Interviewer: The starting design is a 119-residue nanobody against a KTSC domain-containing protein from Alphaproteobacteria.

Target: MFRRLVAAAIVMLASPAIARSVDAKFIGSVDLQQFRCTETVSSFVHRICYDAAESRVIVLLRETFYQYCNVDPGTVAAWLGADSKGRFYNQNIKSNAVDGRFDCR

Starting binder: DVQLVESGGGLVQAGGSLRLSCAASGFTTSKYFMYWGRQAPGKGREWVSGIFPDIWGTAYASSVKGRFTISRDNAKNTLYLQMNNLKPEDTALYYCAKLIPPGGPSFYWGQGTQVTVSS

Co-folded model of the target and the binder:
Amino acid sequence: MFRRLVAAAIVMLASPAIARSVDAKFIGSVDLQQFRCTETVSSFVHRICYDAAESRVIVLLRETFYQYCNVDPGTVAAWLGADSKGRFYNQNIKSNAVDGRFDCR
Amino acid sequence: DVQLVESGGGLVQAGGSLRLSCAASGFTTSKYFMYWGRQAPGKGREWVSGIFPDIWGTAYASSVKGRFTISRDNAKNTLYLQMNNLKPEDTALYYCAKLIPPGGPSFYWGQGTQVTVSS
């Protein structure tokens, strides 16, 4: 049994930085280093990430990451506390529900 | 049951500093999103700064970034807003708020503390 092979696999200095970048719809690669993320229990909204300093949201909707901008922290806090993260998204976040309020640019 | 009591407001000259306090009772502030808002005479409420529980960090409105700092003292169950380089446009009633859980974007807030910045 080659215990050195296990040690070499553990020397994955592969930093958390590889896990910090995602491809977001219409935006391309987004570095999540400054984001804080939570996994959500939902068939639709799988992960909510927020960069509080820049007021930016990256959300995983099923298999696709989307970016939203100028999202105040109160809206994010309410989203995180909602009974249904998907229903909250559809009513309060997605572009056609809020007239593009949180569209980037 | 839940109470939020703001203090530390007053009259200050432009360029001056104030530190606001929000003493909370009936809940543990470190478990909730907390924020400072303000309302100038004849204007609507606007958010100023928020602090998330745990590691989610702090957020600031663009008009106060670099001048204001939100913080929390868990031992005193108290939220703070350090306001530096104050401007006349910062004149407002300042209030702290707690998100009312769960299921909706509702907040419990205090009566506020007046900040007046003279030119």
């Amino acid at each position: 049994m080659f215990r050195r092979l296990v040690a070499a696999a553990i020397v994955m200095l592969a930093s958390p930085a590889i896990a910090r970048s995602v491809d977001a719809k219409f935006i391309g690669s987004v570095d999540l280093q400054q984001f804080r993320c939570t996994e959500t229990v939902s068939s639709f909204v799988h992960r909510i990430c927020y960069d509080a300093a820049e007021s930016r949201v990256i959300v995983l909707l099923r298999e696709t990451f989307y970016q939203y901008c100028n999202v105040d922290p109160g809206t994010v806090a309410a989203w995180l506390g909602a009974d249904s993260k998907g229903r909250f998204y559809n009513q309060n976040i997605k572009s056609n529900a809020v007239d593009g309020r949180f569209d980037c640019r | 049951d839940v109470q939020l009591v703001e203090s530390g407001g007053g009259l200050v000259q432009a360029g001056g500093s104030l530190r606001l306090s929000c003493a909370a009772s009936g809940f543990t502030t470190s478990k909730y999103f907390m924020y400072w808002g303000r309302q100038a005479p004849g204007k609507g409420r606007e958010w100023v700064s928020g602090i998330f529980p745990d590691i989610w960090g702090t957020a600031y409105a663009s008009s106060v970034k670099g001048r204001f700092t939100i913080s929390r003292d868990n031992a005193k169950n108290t939220l703070y807003l350090q306001m530096n380089n104050l401007k006349p446009e910062d004149t407002a009633l300042y209030y702290c708020a707690k998100l009312i859980p769960p299921g909706g974007p509702s907040f419990y807030w205090g009566q506020g503390t007046q900040v007046t910045v003279s030119s």

How does it sit?

Designer: Structures and outcomes here are computed rather than measured, with each mutation's effect inferred from a predicted interface. Numbering is sequential along each chain.

The binder lies against a target helix beginning at Pro73, meeting it with Phe33 in CDR1, framework Trp47, Phe52 and Trp56 in CDR2, and Leu99 and Phe107 in CDR3. Trp56 also reaches the target strand from Arg36 to Thr38.

Interviewer: Binder mutation p.Asp54Asn changes a CDR2 residue with no steady target contact. How would affinity compare?

Designer: Predicted affinity is comparable, so the start remains the current lead. Asn54 finds no steady partner either, and binder Ile55 loses its backbone hydrogen bond to target Arg36 at no evident cost.

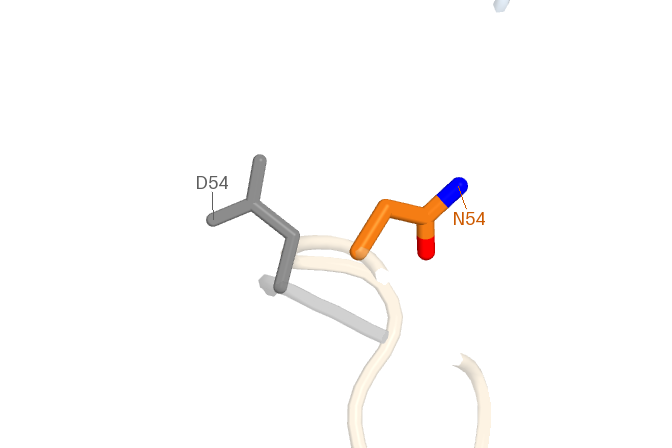
The p.Asp54Asn site, old side chain gray and new orange, with no target residue (blue in other close-ups) near enough to draw. Dashes in these pictures mark polar contacts in a single prediction; some don't hold up in repeat predictions, and the text doesn't count them.

Interviewer: Binder Phe33 rests on target Pro73, Gly74 and Ala77, and Phe107 on Gly74. Is p.Phe33Ile with p.Phe107Trp predicted to bind more strongly?

Designer: No, far more weakly, with no reliable pose. Those small helix residues may need a broad ring over them, though either mutation could be responsible.

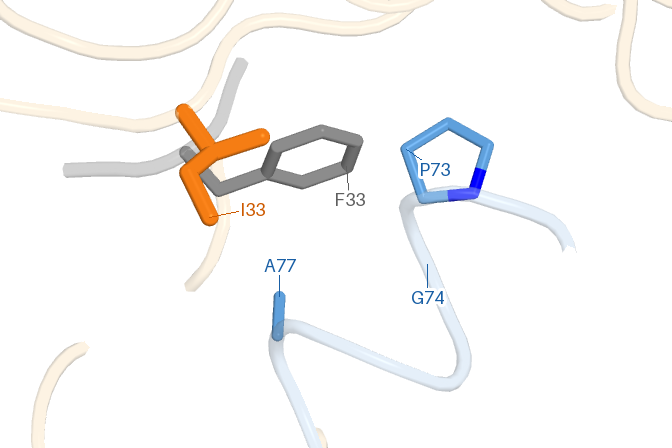
Mutation p.Phe33Ile beside target Pro73, Gly74 and Ala77.

Interviewer: Binder Phe52 contacts target Tyr50, Pro73, Val76 and Ala77. Does p.Phe52Tyr lose affinity?

Designer: Yes, predicted affinity falls, and the placement becomes uncertain. Only a hydroxyl is added, so this hydrophobic patch probably lacks room or a partner for it.

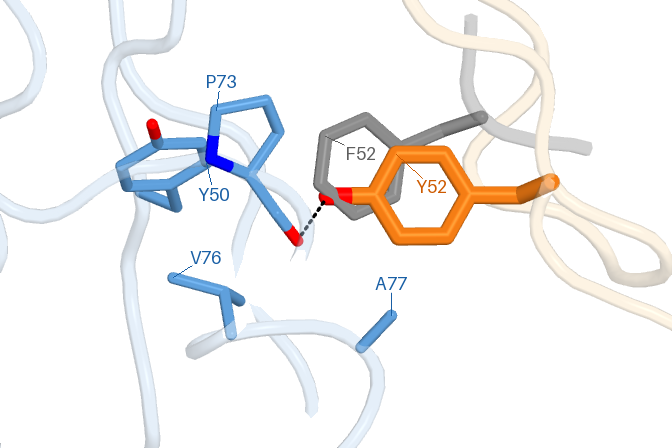
Mutation p.Phe52Tyr among target Tyr50, Pro73, Val76 and Ala77.

Interviewer: Take p.Phe33Asn, replacing the ring on the helix, with p.Pro105Tyr, where the CDR3 proline grazes target Ala78. Does that enhance binding?

Designer: No, modelled binding is greatly reduced, without a dependable pose. Polar asparagine likely covers the helix poorly, but its effect is not separated from the tyrosine's.

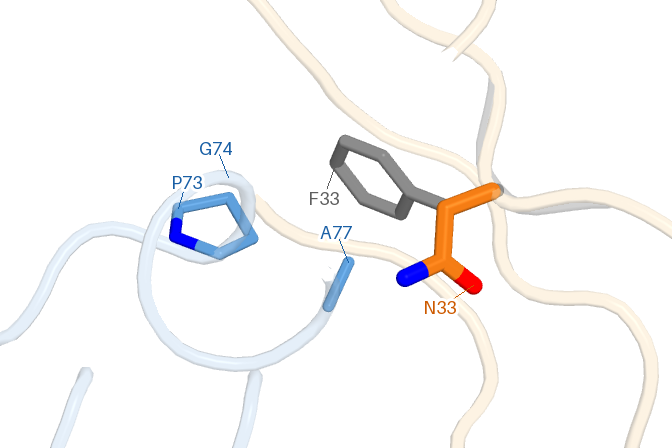
Mutation p.Phe33Asn laid onto the earlier pose, by target Pro73, Gly74 and Ala77.

Interviewer: Binder Ile55 leans on target Arg36, while Trp56 spans Arg36, Cys37, Thr38, Tyr50, Val76 and Leu80. Is binding worse or better with p.Ile55Gln and p.Trp56Val?

Designer: Far worse, by prediction, and the new contacts are unclear. I suspect valine is too small to bridge strand and helix as tryptophan does.

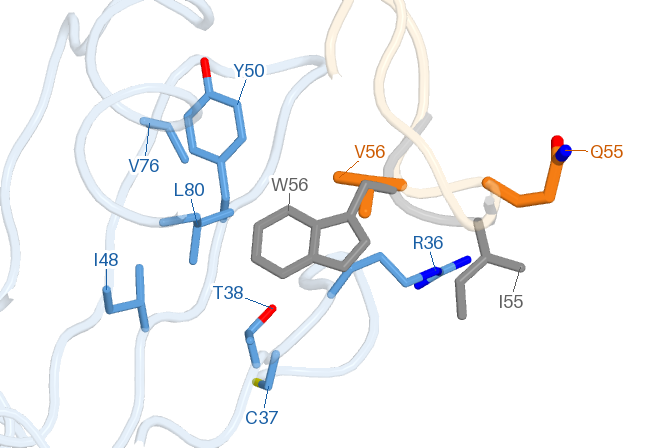
Mutations p.Trp56Val and p.Ile55Gln, with target residues including Arg36, Tyr50, Val76 and Leu80.

Interviewer: Imagine p.Thr58Lys with p.Leu99Phe. The CDR2 threonine skims target Ala52 and Ala53, and the leucine sits against Ala78. How would affinity compare?

Designer: It is predicted to be lower, with no settled pose. Both replacements are larger, so crowding is plausible, as is a poorly accommodated charge.

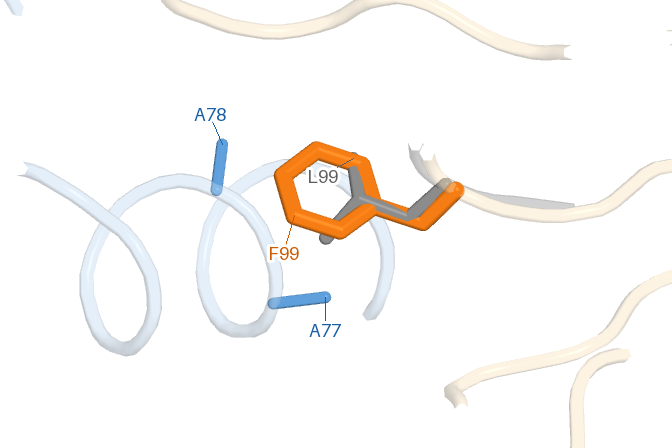
Mutation p.Leu99Phe beside target Ala77 and Ala78.

Interviewer: Binder Ile55 has both packing and a backbone hydrogen bond with target Arg36, and Gly103 in CDR3 just reaches Asp83. Is p.Ile55Glu with p.Gly103Asn predicted to bind more strongly?

Designer: Yes, and this variant becomes the current lead. Glu55 only brushes target Arg36, and Asn103 brushes Ala82 and Asp83. Attraction between glutamate and arginine might help, but these light contacts do not establish a cause.

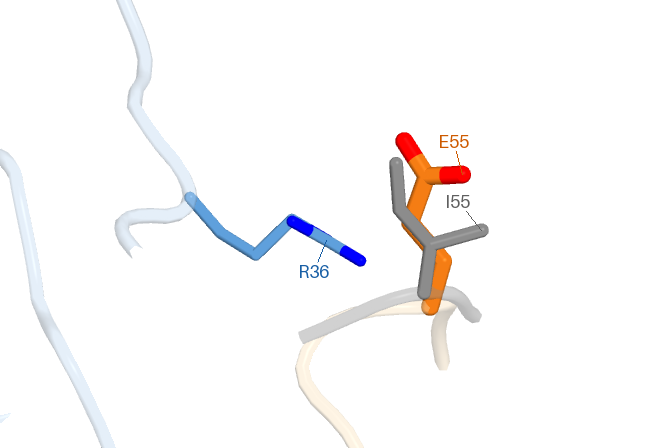
Mutation p.Ile55Glu near target Arg36.

Interviewer: Does p.Phe33Val with p.Phe107Thr, replacing both rings that meet target Gly74, lose affinity?

Designer: Yes, the predicted loss is large, and no pose is trustworthy. Glycine leaves the helix backbone exposed, and two short, branched side chains probably cannot cover it.

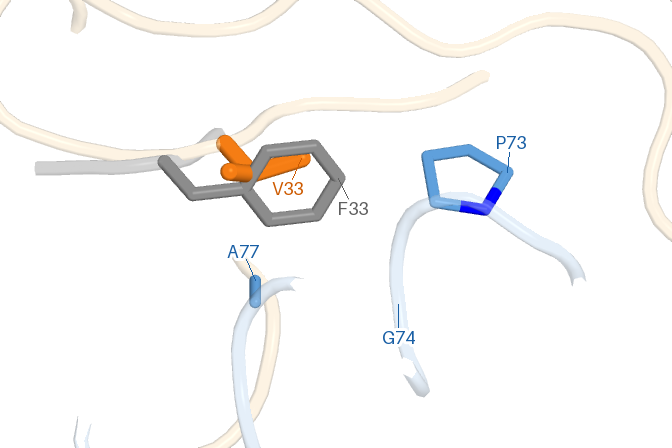
Mutation p.Phe33Val facing target Pro73, Gly74 and Ala77.

Interviewer: Binder Leu99 now touches target Ala77 and Ala78, along the helix from Phe33's patch. Does p.Phe33Ile with p.Leu99Val enhance binding?

Designer: No, expected binding drops sharply, leaving the placement unresolved. Both replacements are hydrophobic, which suggests that shape and reach matter too.

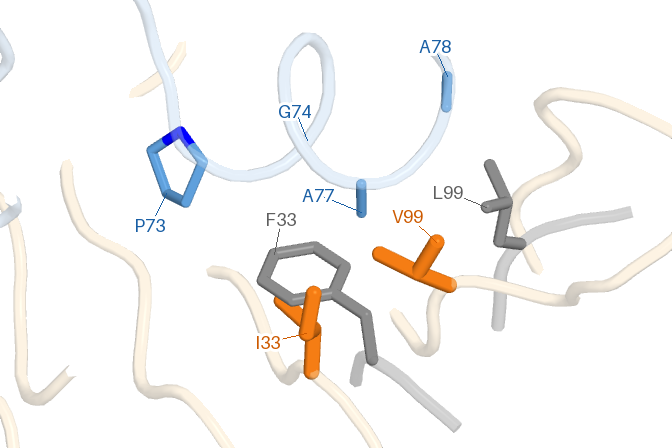
Mutations p.Phe33Ile and p.Leu99Val along target Pro73, Gly74, Ala77 and Ala78.

Interviewer: Thr29 in the binder's CDR1 has no lasting target contact. Is binding worse or better with p.Thr29Leu?

Designer: Better, by prediction, so it joins the current lead. Leu29 makes no lasting contact either, so the contacts do not explain the gain.

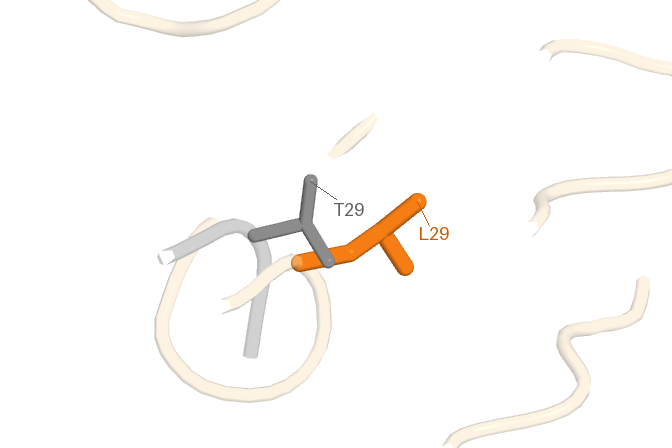
The p.Thr29Leu site, with no target residue near enough to draw.

Interviewer: Imagine p.Phe33Tyr on the helix with p.Gly50Pro, where the CDR2 glycine grazes target Pro73. How would affinity compare?

Designer: Predicted affinity is far lower, with no reliable pose. The hydroxyl may suit the nonpolar patch poorly, or proline may distort the binder's backbone.

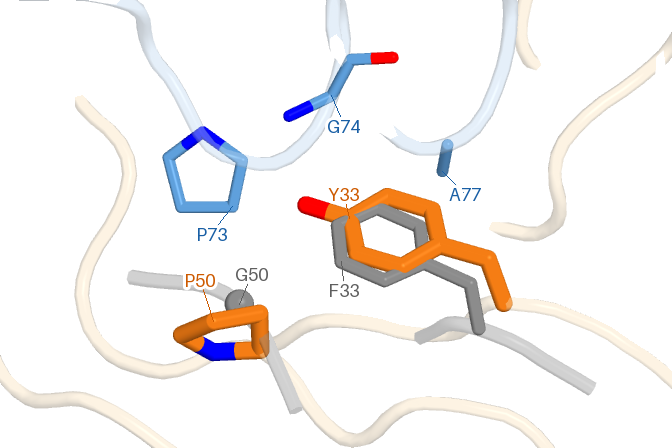
Mutations p.Phe33Tyr and p.Gly50Pro near target Pro73, Gly74 and Ala77.

Interviewer: Binder Gly50 lies by target Pro73, and Pro105 now rests on target Phe88. Is p.Gly50Ile with p.Pro105Gly predicted to bind more strongly?

Designer: No, far more weakly, and its contacts are uncertain. Position 50 may have little room for a side chain, while glycine at 105 could give up packing and loosen CDR3.

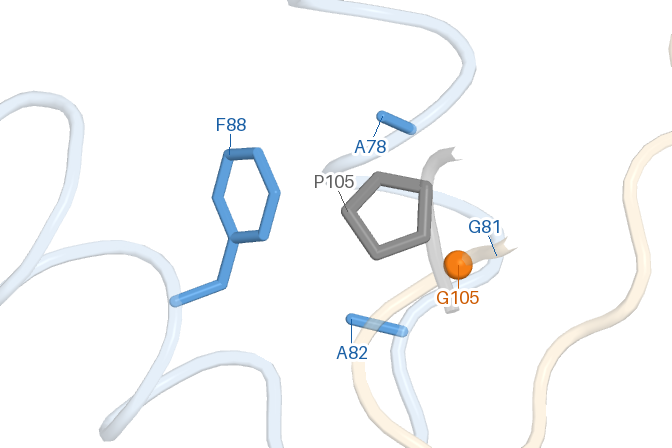
Mutation p.Pro105Gly with target Ala78, Gly81, Ala82 and Phe88.

Interviewer: Pair p.Phe33Tyr, over the helix, with p.Pro102His, where the CDR3 proline skims target Gly81 and Asp83. Does that lose affinity?

Designer: Yes, a great deal in the prediction, with no clear placement. Tyr33 has now fared badly with different partners, which casts suspicion on its hydroxyl without isolating it.

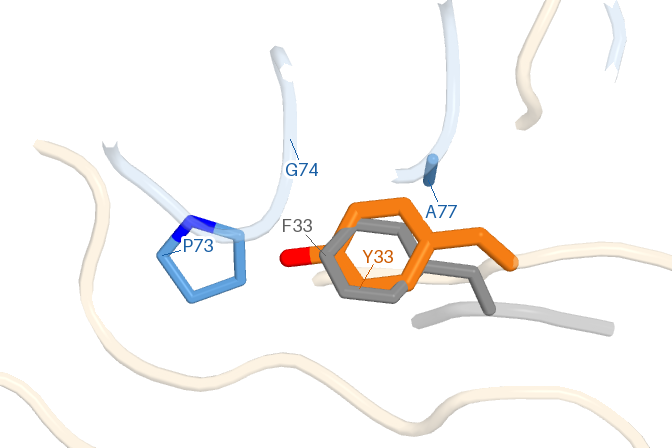
Mutation p.Phe33Tyr over target Pro73, Gly74 and Ala77.

Interviewer: Does p.Phe52Lys with p.Pro102Tyr enhance binding? They replace the ring between target Tyr50 and the helix, and that same lightly touching proline.

Designer: No, computed binding is much weaker, without a dependable pose. Lysine would put a charge into a patch that seems to disfavor even a hydroxyl, though Tyr102 may contribute.

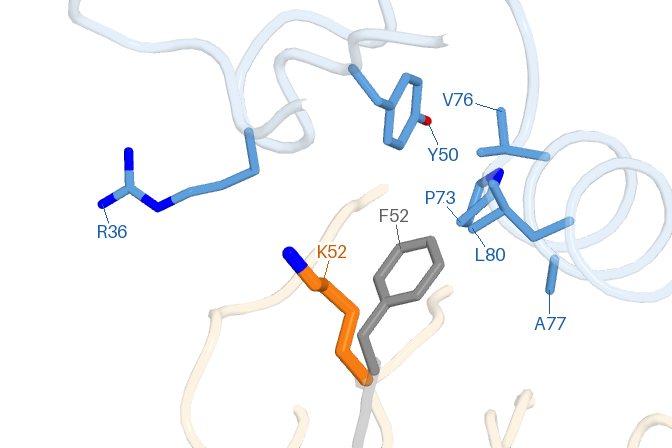
Mutation p.Phe52Lys laid onto the earlier pose, with target residues including Tyr50, Pro73, Val76 and Ala77.

Interviewer: Binder Leu99 covers target Ala77 and Ala78, and Asn103 brushes Asp83. Is binding worse or better with p.Leu99Gly and p.Asn103Ser?

Designer: Far worse, as modelled. Neither new residue keeps a steady target contact. Uncovering the two alanines seems the likelier cause, since the asparagine touches so little.

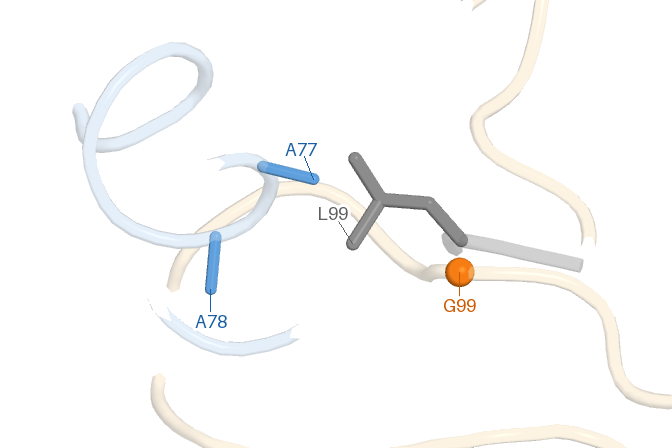
Mutation p.Leu99Gly opposite target Ala77 and Ala78.

Interviewer: In the current lead, Glu55 makes a backbone hydrogen bond to target Arg36, and Pro105 meets Phe88. How would affinity compare with p.Glu55Gly and p.Pro105Ile?

Designer: Predicted affinity is roughly unchanged, so neither is kept. Ile105 reaches target Thr75, Ala78, Phe88 and Asn92, while Gly55 loses contact. Binder Asp54 gains a backbone hydrogen bond to Arg36, and Pro102 settles against Asp83. Gains and losses may cancel.

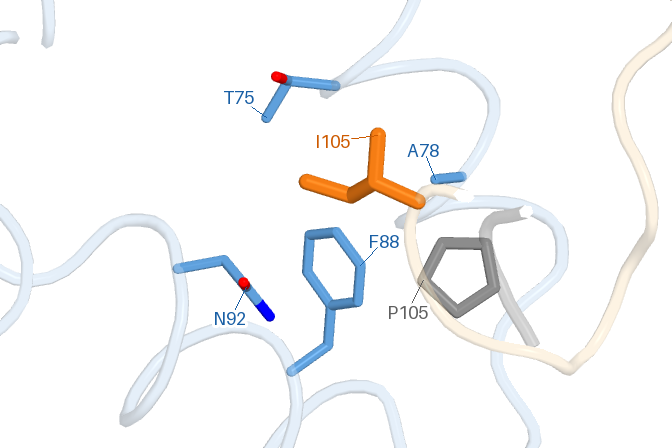
Mutation p.Pro105Ile among target Thr75, Ala78, Phe88 and Asn92.

Interviewer: Binder Gly57 in CDR2 has no steady contact, and Phe107 lies on target Gly74. Is p.Gly57Leu with p.Phe107Met predicted to bind more strongly?

Designer: No, far more weakly, with the pose unresolved. Leucine might disturb the loop carrying Trp56, or methionine might substitute poorly for a flat ring.

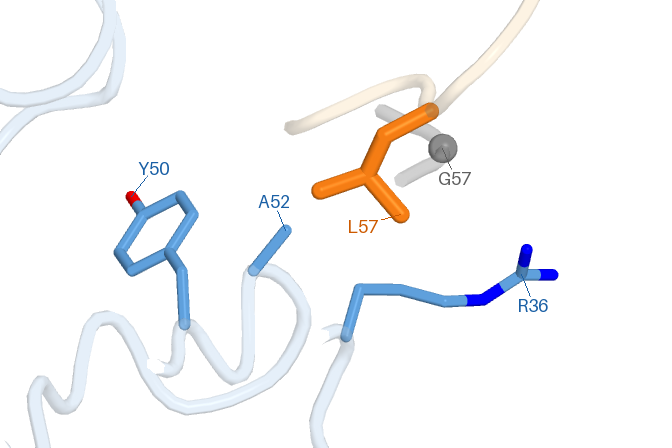
Mutation p.Gly57Leu near target Arg36, Tyr50 and Ala52.

Interviewer: Binder Pro102 grazes target Gly81 and Asp83, and Pro105 rests on Phe88. Does p.Pro102Gly with p.Pro105Val lose affinity?

Designer: No, it gains predicted affinity and becomes the current lead. Val105 nestles against target Thr75, Ala78 and Phe88, while Gly102 just reaches Ala82. Binder Tyr35 in CDR1 now contacts target Pro73 and hydrogen bonds to Asp72 and the Gly74 backbone. Removing two prolines may let the binder seat more closely, but neither mutation can take sole credit.

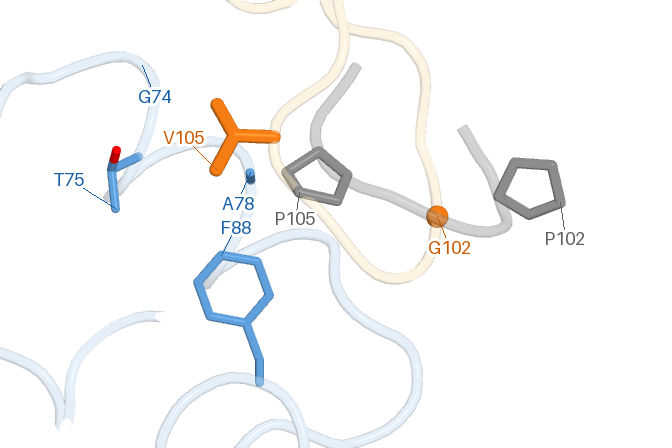
Mutations p.Pro105Val and p.Pro102Gly, the old binder laid onto the new pose, with target Gly74, Thr75, Ala78 and Phe88.

Interviewer: Which variant ranks highest overall?

Designer: The one carrying p.Thr29Leu, p.Ile55Glu, p.Pro102Gly, p.Gly103Asn and p.Pro105Val. It ranks far above the start, with a moderately confident predicted interface.

Its sequence: DVQLVESGGGLVQAGGSLRLSCAASGFTLSKYFMYWGRQAPGKGREWVSGIFPDEWGTAYASSVKGRFTISRDNAKNTLYLQMNNLKPEDTALYYCAKLIPGNGVSFYWGQGTQVTVSS

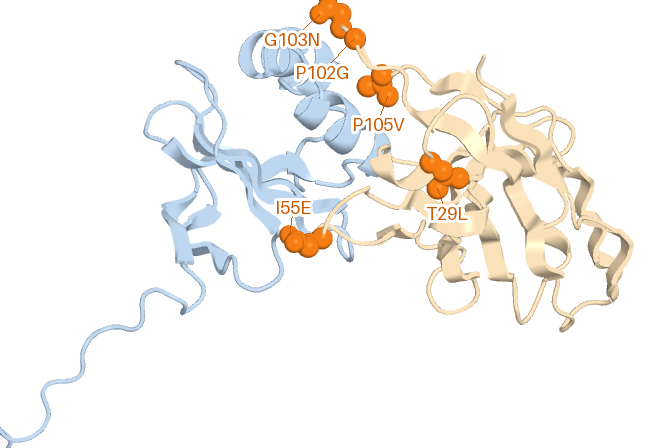
The whole final complex, target pale blue and binder pale orange, with side chains that differ from the start as orange spheres.

Interviewer: What does this target want from a binder?

Designer: The predictions favor broad, nonpolar cover for its helix: binder Phe33 and Phe107 around target Gly74, Leu99 over Ala77 and Ala78, Phe52 between Tyr50 and the helix, and Trp56 bridging to the strand. They also favor valine at binder position 105, against target Phe88, paired with glycine at 102. Binder Tyr35 adds hydrogen bonds, as does framework Lys65 to the backbone of target Ala53. Leu29 and the pair of Glu55 and Asn103 are favored for less clear reasons.

They disfavor polar groups at binder position 52. On the weaker evidence of paired mutations, they also argue against replacing the rings at 33, 56 and 107, resizing Leu99, or adding side chains at Gly50 and Gly57.